# A nanobody against a PepSY domain-containing protein

The surface covered by this nanobody lay on a PepSY domain-containing protein from Gammaproteobacteria and had three parts: a loop near the amino terminus, a strand with the loop leading into it, and a helical patch bearing lysine, glutamate and tyrosine.

Target sequence: MIKQSLLVLLTALASTQALASAKCEEHPEAERLHPLEMQKKIVNEYGFAIKKFQNSGNCYEIYGWGLNDDKSKYVQIEVYFDTKTGAIVKKEIED

Starting nanobody: QVQLVESGGGLVQPGRSLRLSCAASGYTISKYMMAWYRQAPGKQRELVASIDVDGRTNYADSVKGRFTISRDNGKNTVYLQMNSLKPEDTAVYYCNVYLNDYWGQGTQVTVSS

Backbone model:
């Protein structure tokens, strides 16, 4: 009885793969882009306006604004970046 | 339910090509850095290729120049074009959100004479 219940719980967890929140690779502080350099990259390379810049777990995170997919207007966004490369790990439109 | 389903694997001879597909349902892949991983028997799963939200790619040294990751956000699908396949590419291939902890079944690729 107990073994069957435990097995069912394990299979239920395996069958409901929820997409995890943004995860970034952990980098030693010396390897990370300095926050100034990251913010320059965000504005200059990605074209995002920054409302708030912060650490979030192993990521750099912004709340701000960027162009929508058809470039017709600016929308609120939340974006997570790798702290070493500045690559976009997750980008979300806020309502 | 959020799912990633890999397909396109098979048995092929060395030097041939395969194209793997990863179809997502229950979520929108355009929001995430996506990656292909592989695991050969008795070995640790390794990152093969990644593609970020802005479309920038990165590859393991062992596959550079032979494999190409791409995404079609309109089809909610990620691809891995594998050219010039070698026996050492034999593995189960998995698609996932970069660094995600949960894994699907994968698709078997076997490269053998």
């Amino acid at each position: 009885m107990i073994k069957q219940s435990l097995l069912v719980l394990l299979t239920a967890l395996a069958s409901t793969q929820a997409l995890a929140s943004a995860k970034c690779e952990e980098h030693p502080e010396a390897e990370r882009l300095h926050p100034l350099e990251m913010q320059k990259k965000i504005v200059n390379e990605y074209g995002f306006a920054i409302k708030k810049f912060q650490n979030s777990g192993n990521c750099y995170e912004i709340y701000g604004w960027g162009l929508n997919d058809d470039k017709s207007k600016y929308v609120q966004i939340e974006v997570y970046f790798d702290t070493k490369t500045g690559a976009i790990v997750k980008k979300e439109i806020e309502d | 339910q959020v799912q990633l389903v890999e397909s396109g694997g098979g048995l092929v001879q060395p030097g041939r090509s395969l194209r793997l597909s990863c179809a997502a349902s229950g979520y929108t892949i355009s929001k995430y850095m996506m990656a292909w991983y592989r695991q050969a028997p008795g070995k640790q799963r390794e990152l093969v290729a990644s593609i970020d939200v802005d479309g920038r790619t990165n590859y393991a040294d062992s596959v550079k120049g032979r494999f190409t990751i791409s995404r079609d956000n309109g089809k909610n699908t990620v691809y891995l074009q594998m050219n010039s396949l070698k026996p050492e590419d034999t593995a189960v291939y998995y698609c996932n959100v970069y660094l995600n902890d949960y894994w699907g079944q994968g698709t078997q690729v076997t490269v053998s004479s």

Residues are numbered sequentially along each chain, not by an antibody scheme. All structures and changes in binding described here were predicted by computation, and none was measured.

In the starting model, binder residues Lys31 and Met33 of CDR1 and Val53 of CDR2 formed main-chain hydrogen bonds with target Lys91, Val89 and Ile88, respectively. CDR2 also reached the helix, while CDR3 lay along the amino-terminal loop. Each mutant was made from the running best, initially the starting design, and compared with it.

## Arg56 to Asn and Val97 to Tyr

Changing Arg56 to Asn in CDR2 and Val97 to Tyr in CDR3 made predicted affinity fall sharply. Arg56 had formed a salt bridge with target Glu45 and a hydrogen bond with Tyr46, despite the nearby positive charge of Lys41, and Val97 had touched target Leu19. The mutant could not be placed reliably, and either lost polar contacts or added bulk could have been responsible.

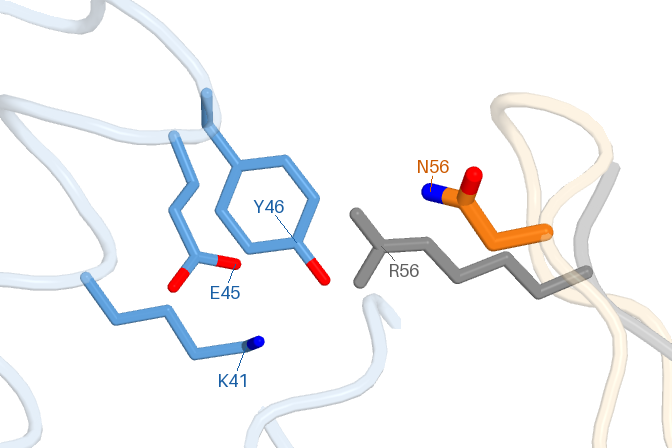
Arg56 to Asn beside target Lys41, Glu45 and Tyr46, with the old side chain gray, the new one orange and target residues blue. These views use one predicted model apiece and draw its polar contacts as dashes; the text follows the consensus of the predictions, so the two can differ.

## Val53 to Phe and Tyr102 to Glu

The mutant combining Val53 to Phe in CDR2 with Tyr102 to Glu in CDR3 was a far poorer predicted binder. Val53 had nestled against target Ile88, Lys90 and Lys91, whereas Tyr102 only grazed target Gln17. No dependable complex emerged. Crowding by the phenyl ring was plausible, although the substitutions were not separated.

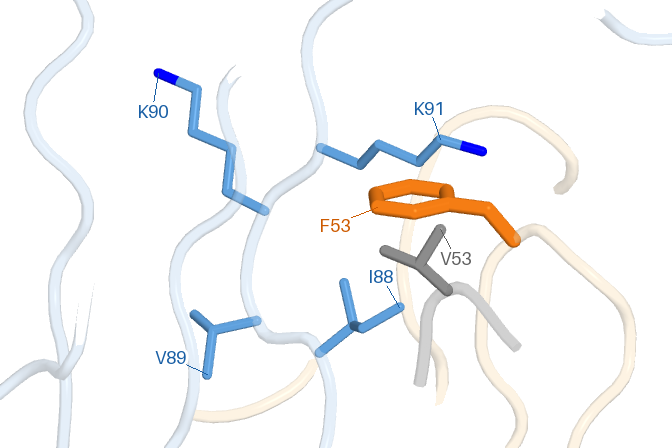
Val53 to Phe with target Ile88, Val89, Lys90 and Lys91.

## Tyr98 to Arg

Tyr98 to Arg, in CDR3, greatly underperformed in silico. The tyrosine had hydrogen-bonded to target Glu25. Arginine could in principle pair with that carboxylate, yet the binding mode became uncertain, suggesting that complementary charge could not replace the ring.

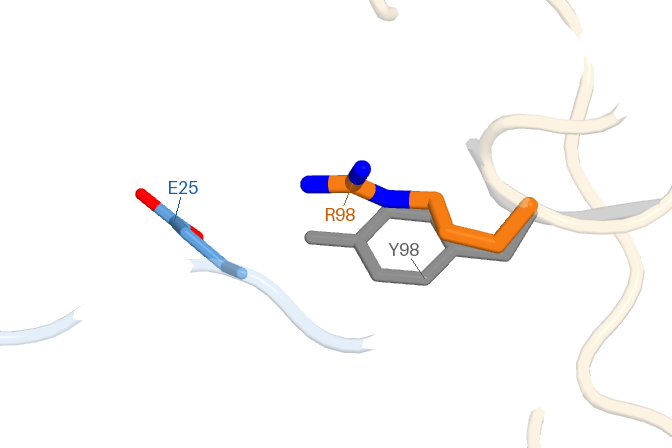
Tyr98 to Arg, overlaid on the earlier pose, near target Glu25.

## Lys31 to Arg

Predicted affinity was essentially unchanged by Lys31 to Arg in CDR1, and lysine was retained. Arginine preserved the main-chain hydrogen bond with target Lys91 but lost the packing and salt bridge with Glu92. That ion pair therefore seemed to contribute little.

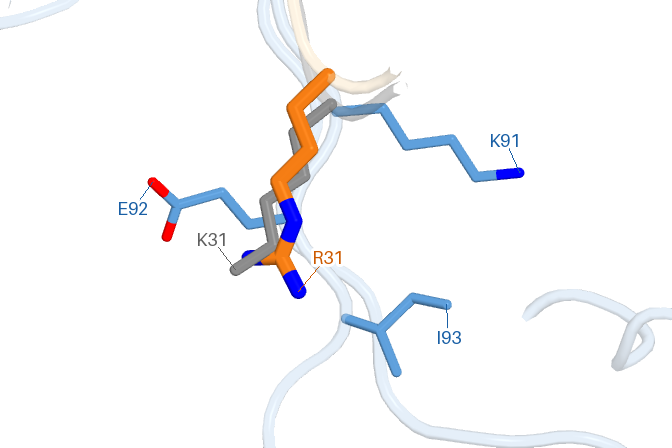
Lys31 to Arg with target Lys91, Glu92 and Ile93.

## Tyr32 to Ile

With Tyr32 changed to Ile in CDR1, predicted affinity fell steeply. The ring had rested against target Leu19 and Lys90, and the mutant had no well-defined placement. A shorter, branched side chain probably could not span the same surface.

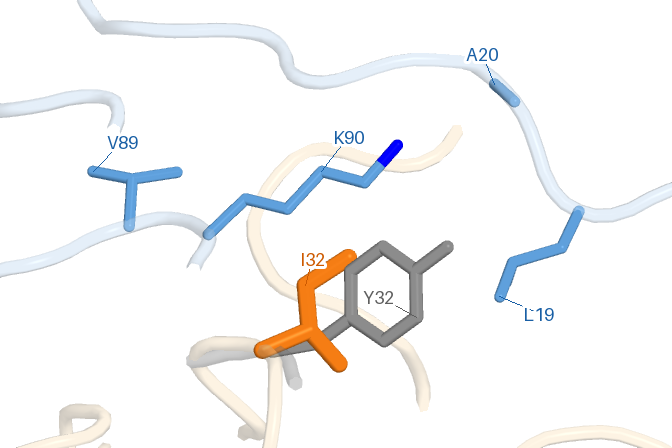
Tyr32 to Ile, overlaid on the earlier pose, with target Leu19, Ala20, Val89 and Lys90.

## Lys31 to Arg and Tyr32 to Gly

Pairing Lys31 to Arg with Tyr32 to Gly gave a much poorer predicted binder. New contacts could not be assigned. Because Arg31 alone had been neutral, the likelier cause was glycine, which removed the ring facing target Leu19 and Lys90 and may have loosened CDR1.

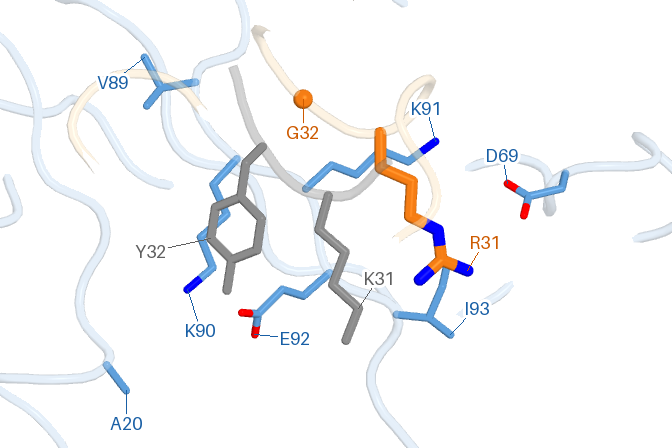
Lys31 to Arg and Tyr32 to Gly, with target residues including Val89 through Ile93.

## Asp101 to Thr

Asp101 to Thr, in CDR3, performed about as well as the running best in silico and was not carried forward. A salt bridge with target Lys23 gave way to a glancing contact, so this ion pair also appeared dispensable. Charge pairs often gain little over their interactions with water.

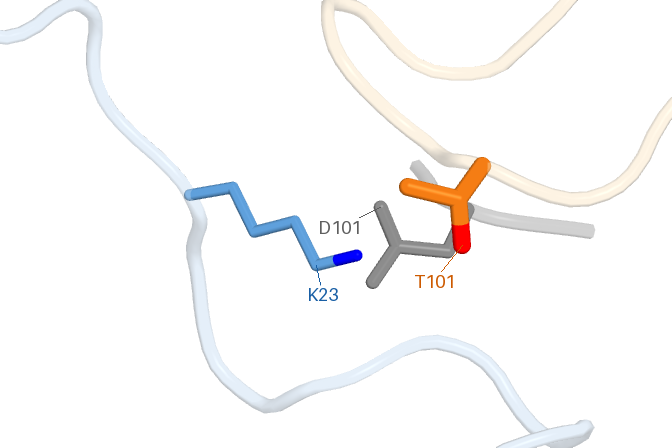
Asp101 to Thr beside target Lys23.

## Tyr32 to Leu

A large fall in predicted affinity followed Tyr32 to Leu. No reliable arrangement replaced the tyrosine's contacts with target Leu19 and Lys90. Together with the isoleucine result, this implied that hydrophobicity alone was insufficient.

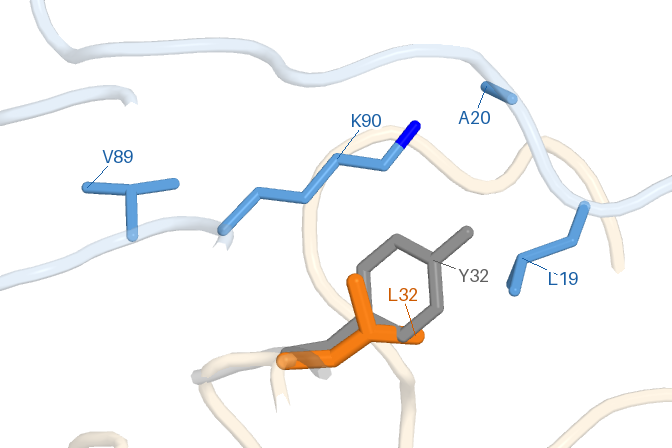
Tyr32 to Leu, overlaid on the earlier pose, with target Leu19, Ala20, Val89 and Lys90.

## Tyr32 to Leu and Arg56 to Val

Tyr32 to Leu combined with Arg56 to Val underperformed by a wide margin in silico. The mutant lacked both the CDR1 ring and the partner for target Glu45 and Tyr46, and its position was unresolved. Leu32 had been damaging alone, so the effect of Val56 remained unknown.

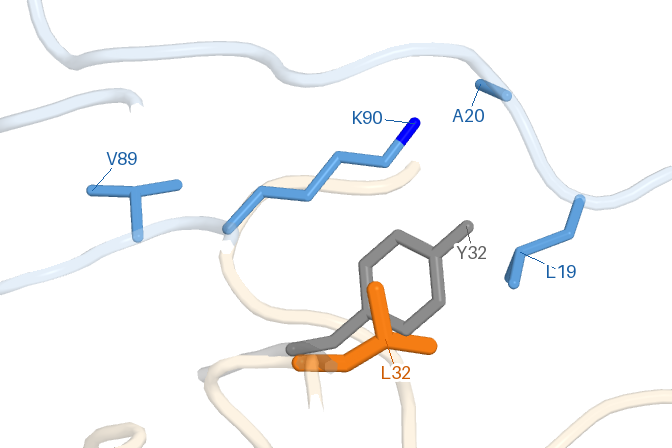
Tyr32 to Leu from the double mutant, overlaid on the earlier pose, near target Leu19 and Lys90.

## Tyr32 to Asp

The Tyr32 to Asp mutant was a far poorer predicted binder. Although aspartate might have attracted target Lys90, no convincing complex formed in the model. A small, strongly hydrated carboxylate was presumably ill suited to covering target Leu19 and the hydrocarbon stem of the lysine.

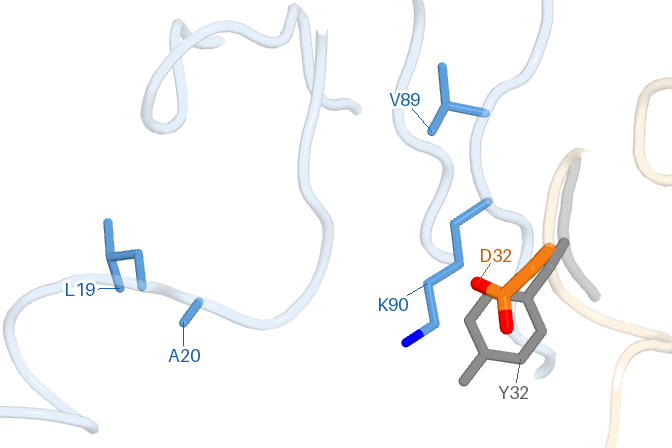
Tyr32 to Asp with target Leu19, Ala20, Val89 and Lys90.

## Tyr32 to Trp

Tyr32 to Trp raised predicted affinity, and this mutant became the running best. The indole kept the contact with target Lys90 and lay against Ala20, Ser21 and Ala22 in place of Leu19. Elsewhere, binder Asp52 gained a hydrogen bond to the backbone of target Ile88. A broad aromatic face apparently bridged the target's loop and strand, which would also explain the losses with smaller, nonaromatic residues.

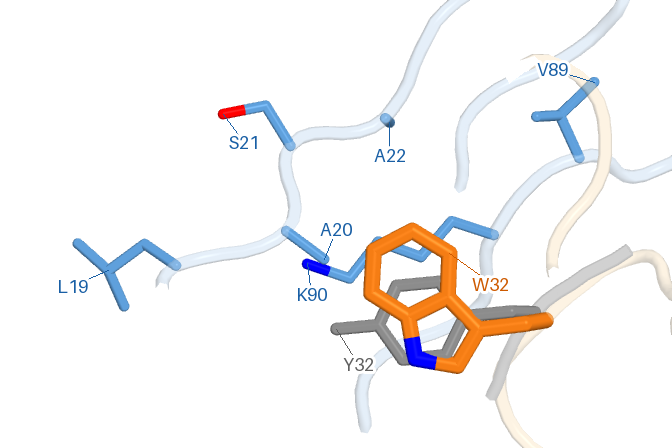
Tyr32 to Trp with target Leu19 through Ala22, Val89 and Lys90.

## Asp52 to Trp

When Asp52 in CDR2 was changed to Trp, predicted affinity fell far below that of the new running best. Aspartate had touched target Ala87 and hydrogen-bonded to the Ile88 backbone. The mutant's binding mode was uncertain, but a bulky indole seemed unlikely to fit so close to the target's main chain.

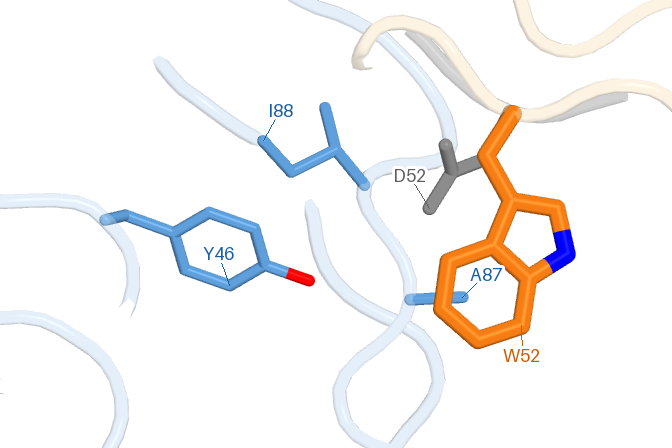
Asp52 to Trp with target Tyr46, Ala87 and Ile88.

## Val53 to Lys and Arg56 to Met

Val53 to Lys together with Arg56 to Met severely underperformed in silico. Lysine introduced positive charge where valine had adjoined target Lys90 and Lys91, and methionine could not reproduce arginine's polar bonds to target Glu45 and Tyr46. Without a trustworthy structure or single mutants, neither explanation could be preferred.

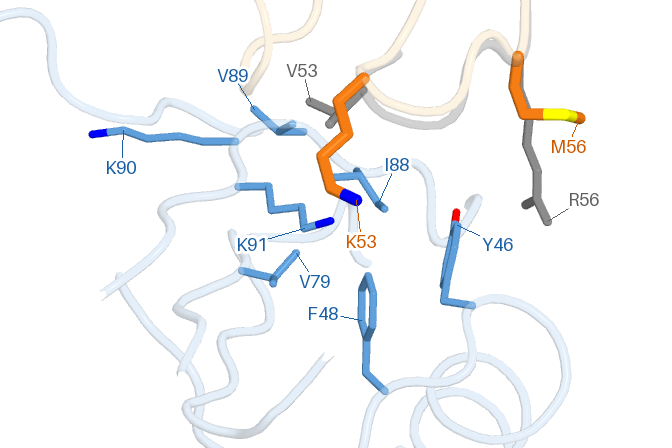
Val53 to Lys and Arg56 to Met, overlaid on the earlier pose, with target residues including Tyr46 and Ile88 through Lys91.

## Asp54 to Glu and Leu99 to His

Asp54 to Glu in CDR2 and Leu99 to His in CDR3 produced a poorer predicted binder. Glu54 stayed against target Tyr46, reached Ile88 and formed a salt bridge with Lys91. His99 retained leucine's contacts with target Lys23, Cys24 and Glu25, while binder Met33 gained one with target Ala87. The contacts thus did not explain the decline.

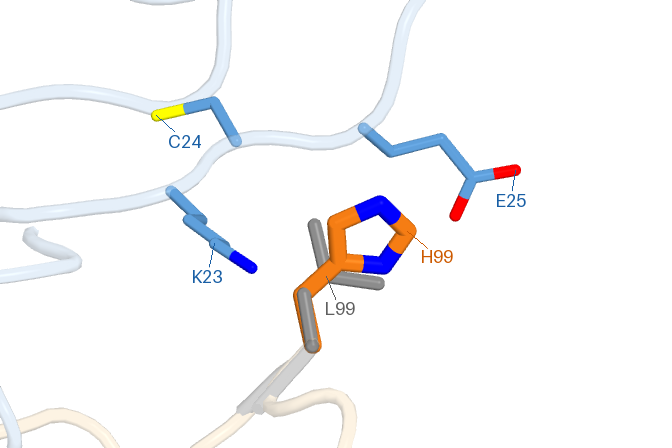
Leu99 to His, with the old binder overlaid on the new pose, beside target Lys23, Cys24 and Glu25.

## Tyr98 to Asn

After Tyr98 was changed to Asn, predicted affinity fell sharply. In the running best, the tyrosine only brushed target Glu25, yet its replacement left the complex poorly defined. So faint a contact could hardly account for the loss, and the ring may instead have supported the shape of CDR3.

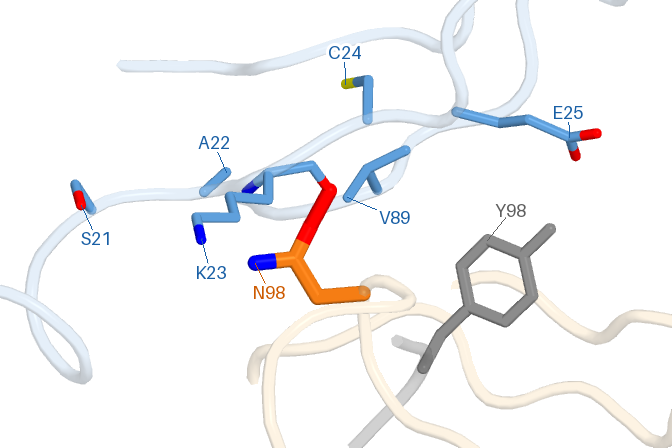
Tyr98 to Asn with target Ser21 through Glu25 and Val89.

## Tyr98 to Arg in the Trp32 background

Tyr98 to Arg, now made alongside Trp32, again gave a much poorer predicted binder. No secure placement was found. Since Tyr98 had already lost its hydrogen bond to target Glu25, the result pointed to some other role for the ring.

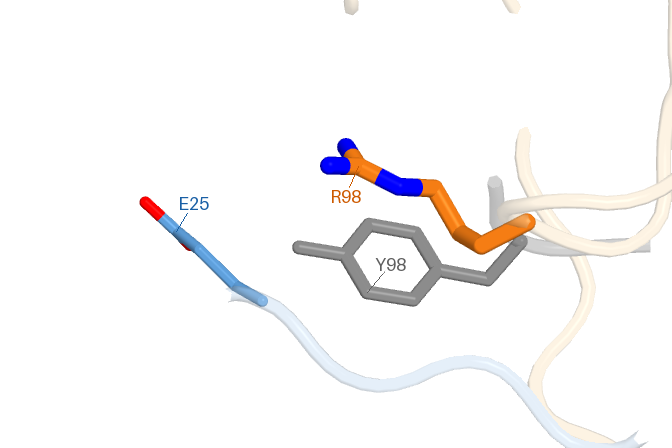
Tyr98 to Arg, overlaid on the Trp32 design's pose, near target Glu25.

## Met33 to Phe and Leu99 to Asp

The mutant carrying Met33 to Phe and Leu99 to Asp underperformed heavily in silico. Met33 had lain against target Val89, and Leu99 along target Lys23 to Glu25. The new contacts were indeterminate. A rigid ring might have disturbed the backbone pairing, or aspartate might have been repelled by Glu25.

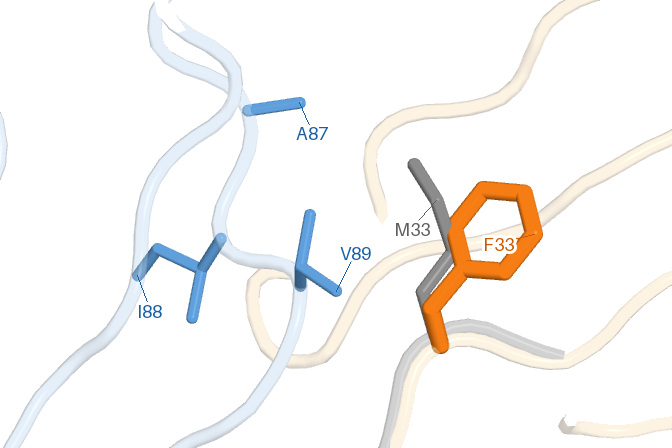
Met33 to Phe, overlaid on the earlier pose, with target Ala87, Ile88 and Val89.

## Tyr27 to Val

Tyr27 to Val, in CDR1, yielded a better predicted binder, which became the running best. Tyr27 had touched target Leu19 at the start but had no persistent contact in the Trp32 design. Valine engaged Leu19, and binder Val2 and Asn100 also came against it. The smaller side chain probably let these residues close around the leucine.

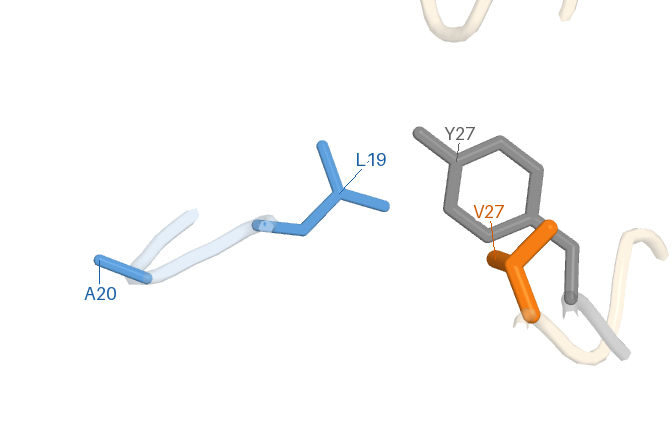
Tyr27 to Val with target Leu19 and Ala20.

## Lys31 to Ser and Asp54 to Ala

Lys31 to Ser with Asp54 to Ala outperformed the running best in silico, and both were kept. Serine gave up the salt bridge with target Glu92, preserved the main-chain bond with Lys91 and added a side-chain hydrogen bond to that residue's backbone. Alanine maintained the contact with target Tyr46 without a charge. Either the new bond or a lower cost of shedding water could have helped, but the substitutions were tested only together.

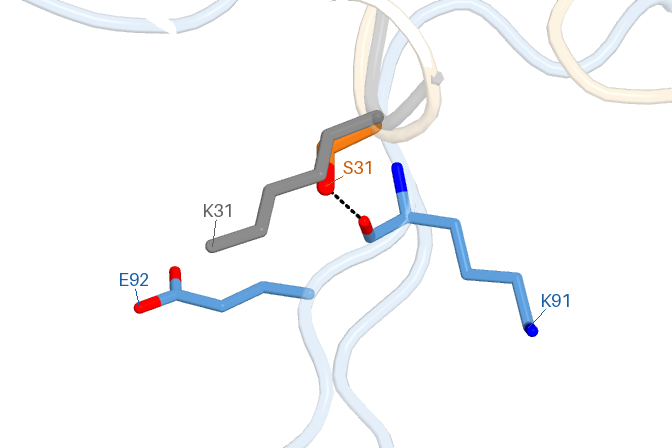
Lys31 to Ser with target Lys91 and Glu92.

## The design with Val27, Ser31, Trp32 and Ala54

The best design overall combined Tyr27 to Val, Lys31 to Ser, Tyr32 to Trp and Asp54 to Ala. It was a far better predicted binder than the starting nanobody, and its interface was modelled with confidence.

Final sequence: QVQLVESGGGLVQPGRSLRLSCAASGVTISSWMMAWYRQAPGKQRELVASIDVAGRTNYADSVKGRFTISRDNGKNTVYLQMNSLKPEDTAVYYCNVYLNDYWGQGTQVTVSS

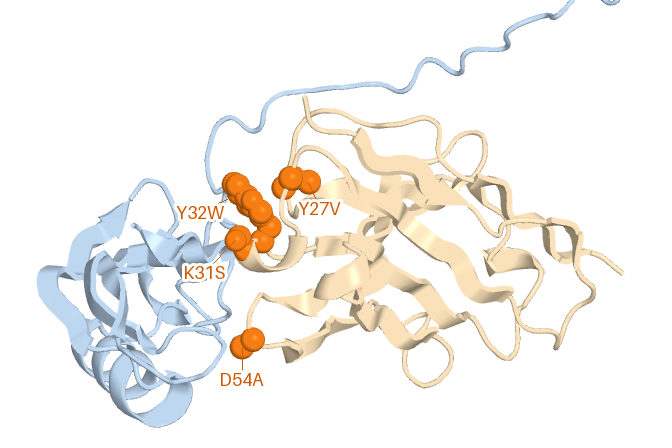
The final complex, with the target pale blue, the binder pale orange and the substituted side chains as orange spheres.

## What the target asked of a binder

The predictions favored main-chain pairing of binder positions 31, 33 and 53 with target Lys91, Val89 and Ile88, beside a large aromatic residue at 32. Tryptophan served best there, finally touching target Leu19, Ser21, Ala22 and Lys90. Around it they favored compact side chains: valine at 27 against target Leu19 and, as a pair, serine at 31 and alanine at 54.

They also favored keeping binder Asp52 and Tyr98. Met33, Val53, Val97 and Leu99 supplied nonpolar contacts and Arg56 engaged the helix, although these were altered only in double mutants. The substitutions to avoid were nonaromatic residues at 32, great bulk at 52, and arginine or asparagine at 98. Salt bridges to target Glu92 and Lys23 appeared optional, and predicted affinity seemed to depend more on close fit and hydrogen bonds to the target's backbone.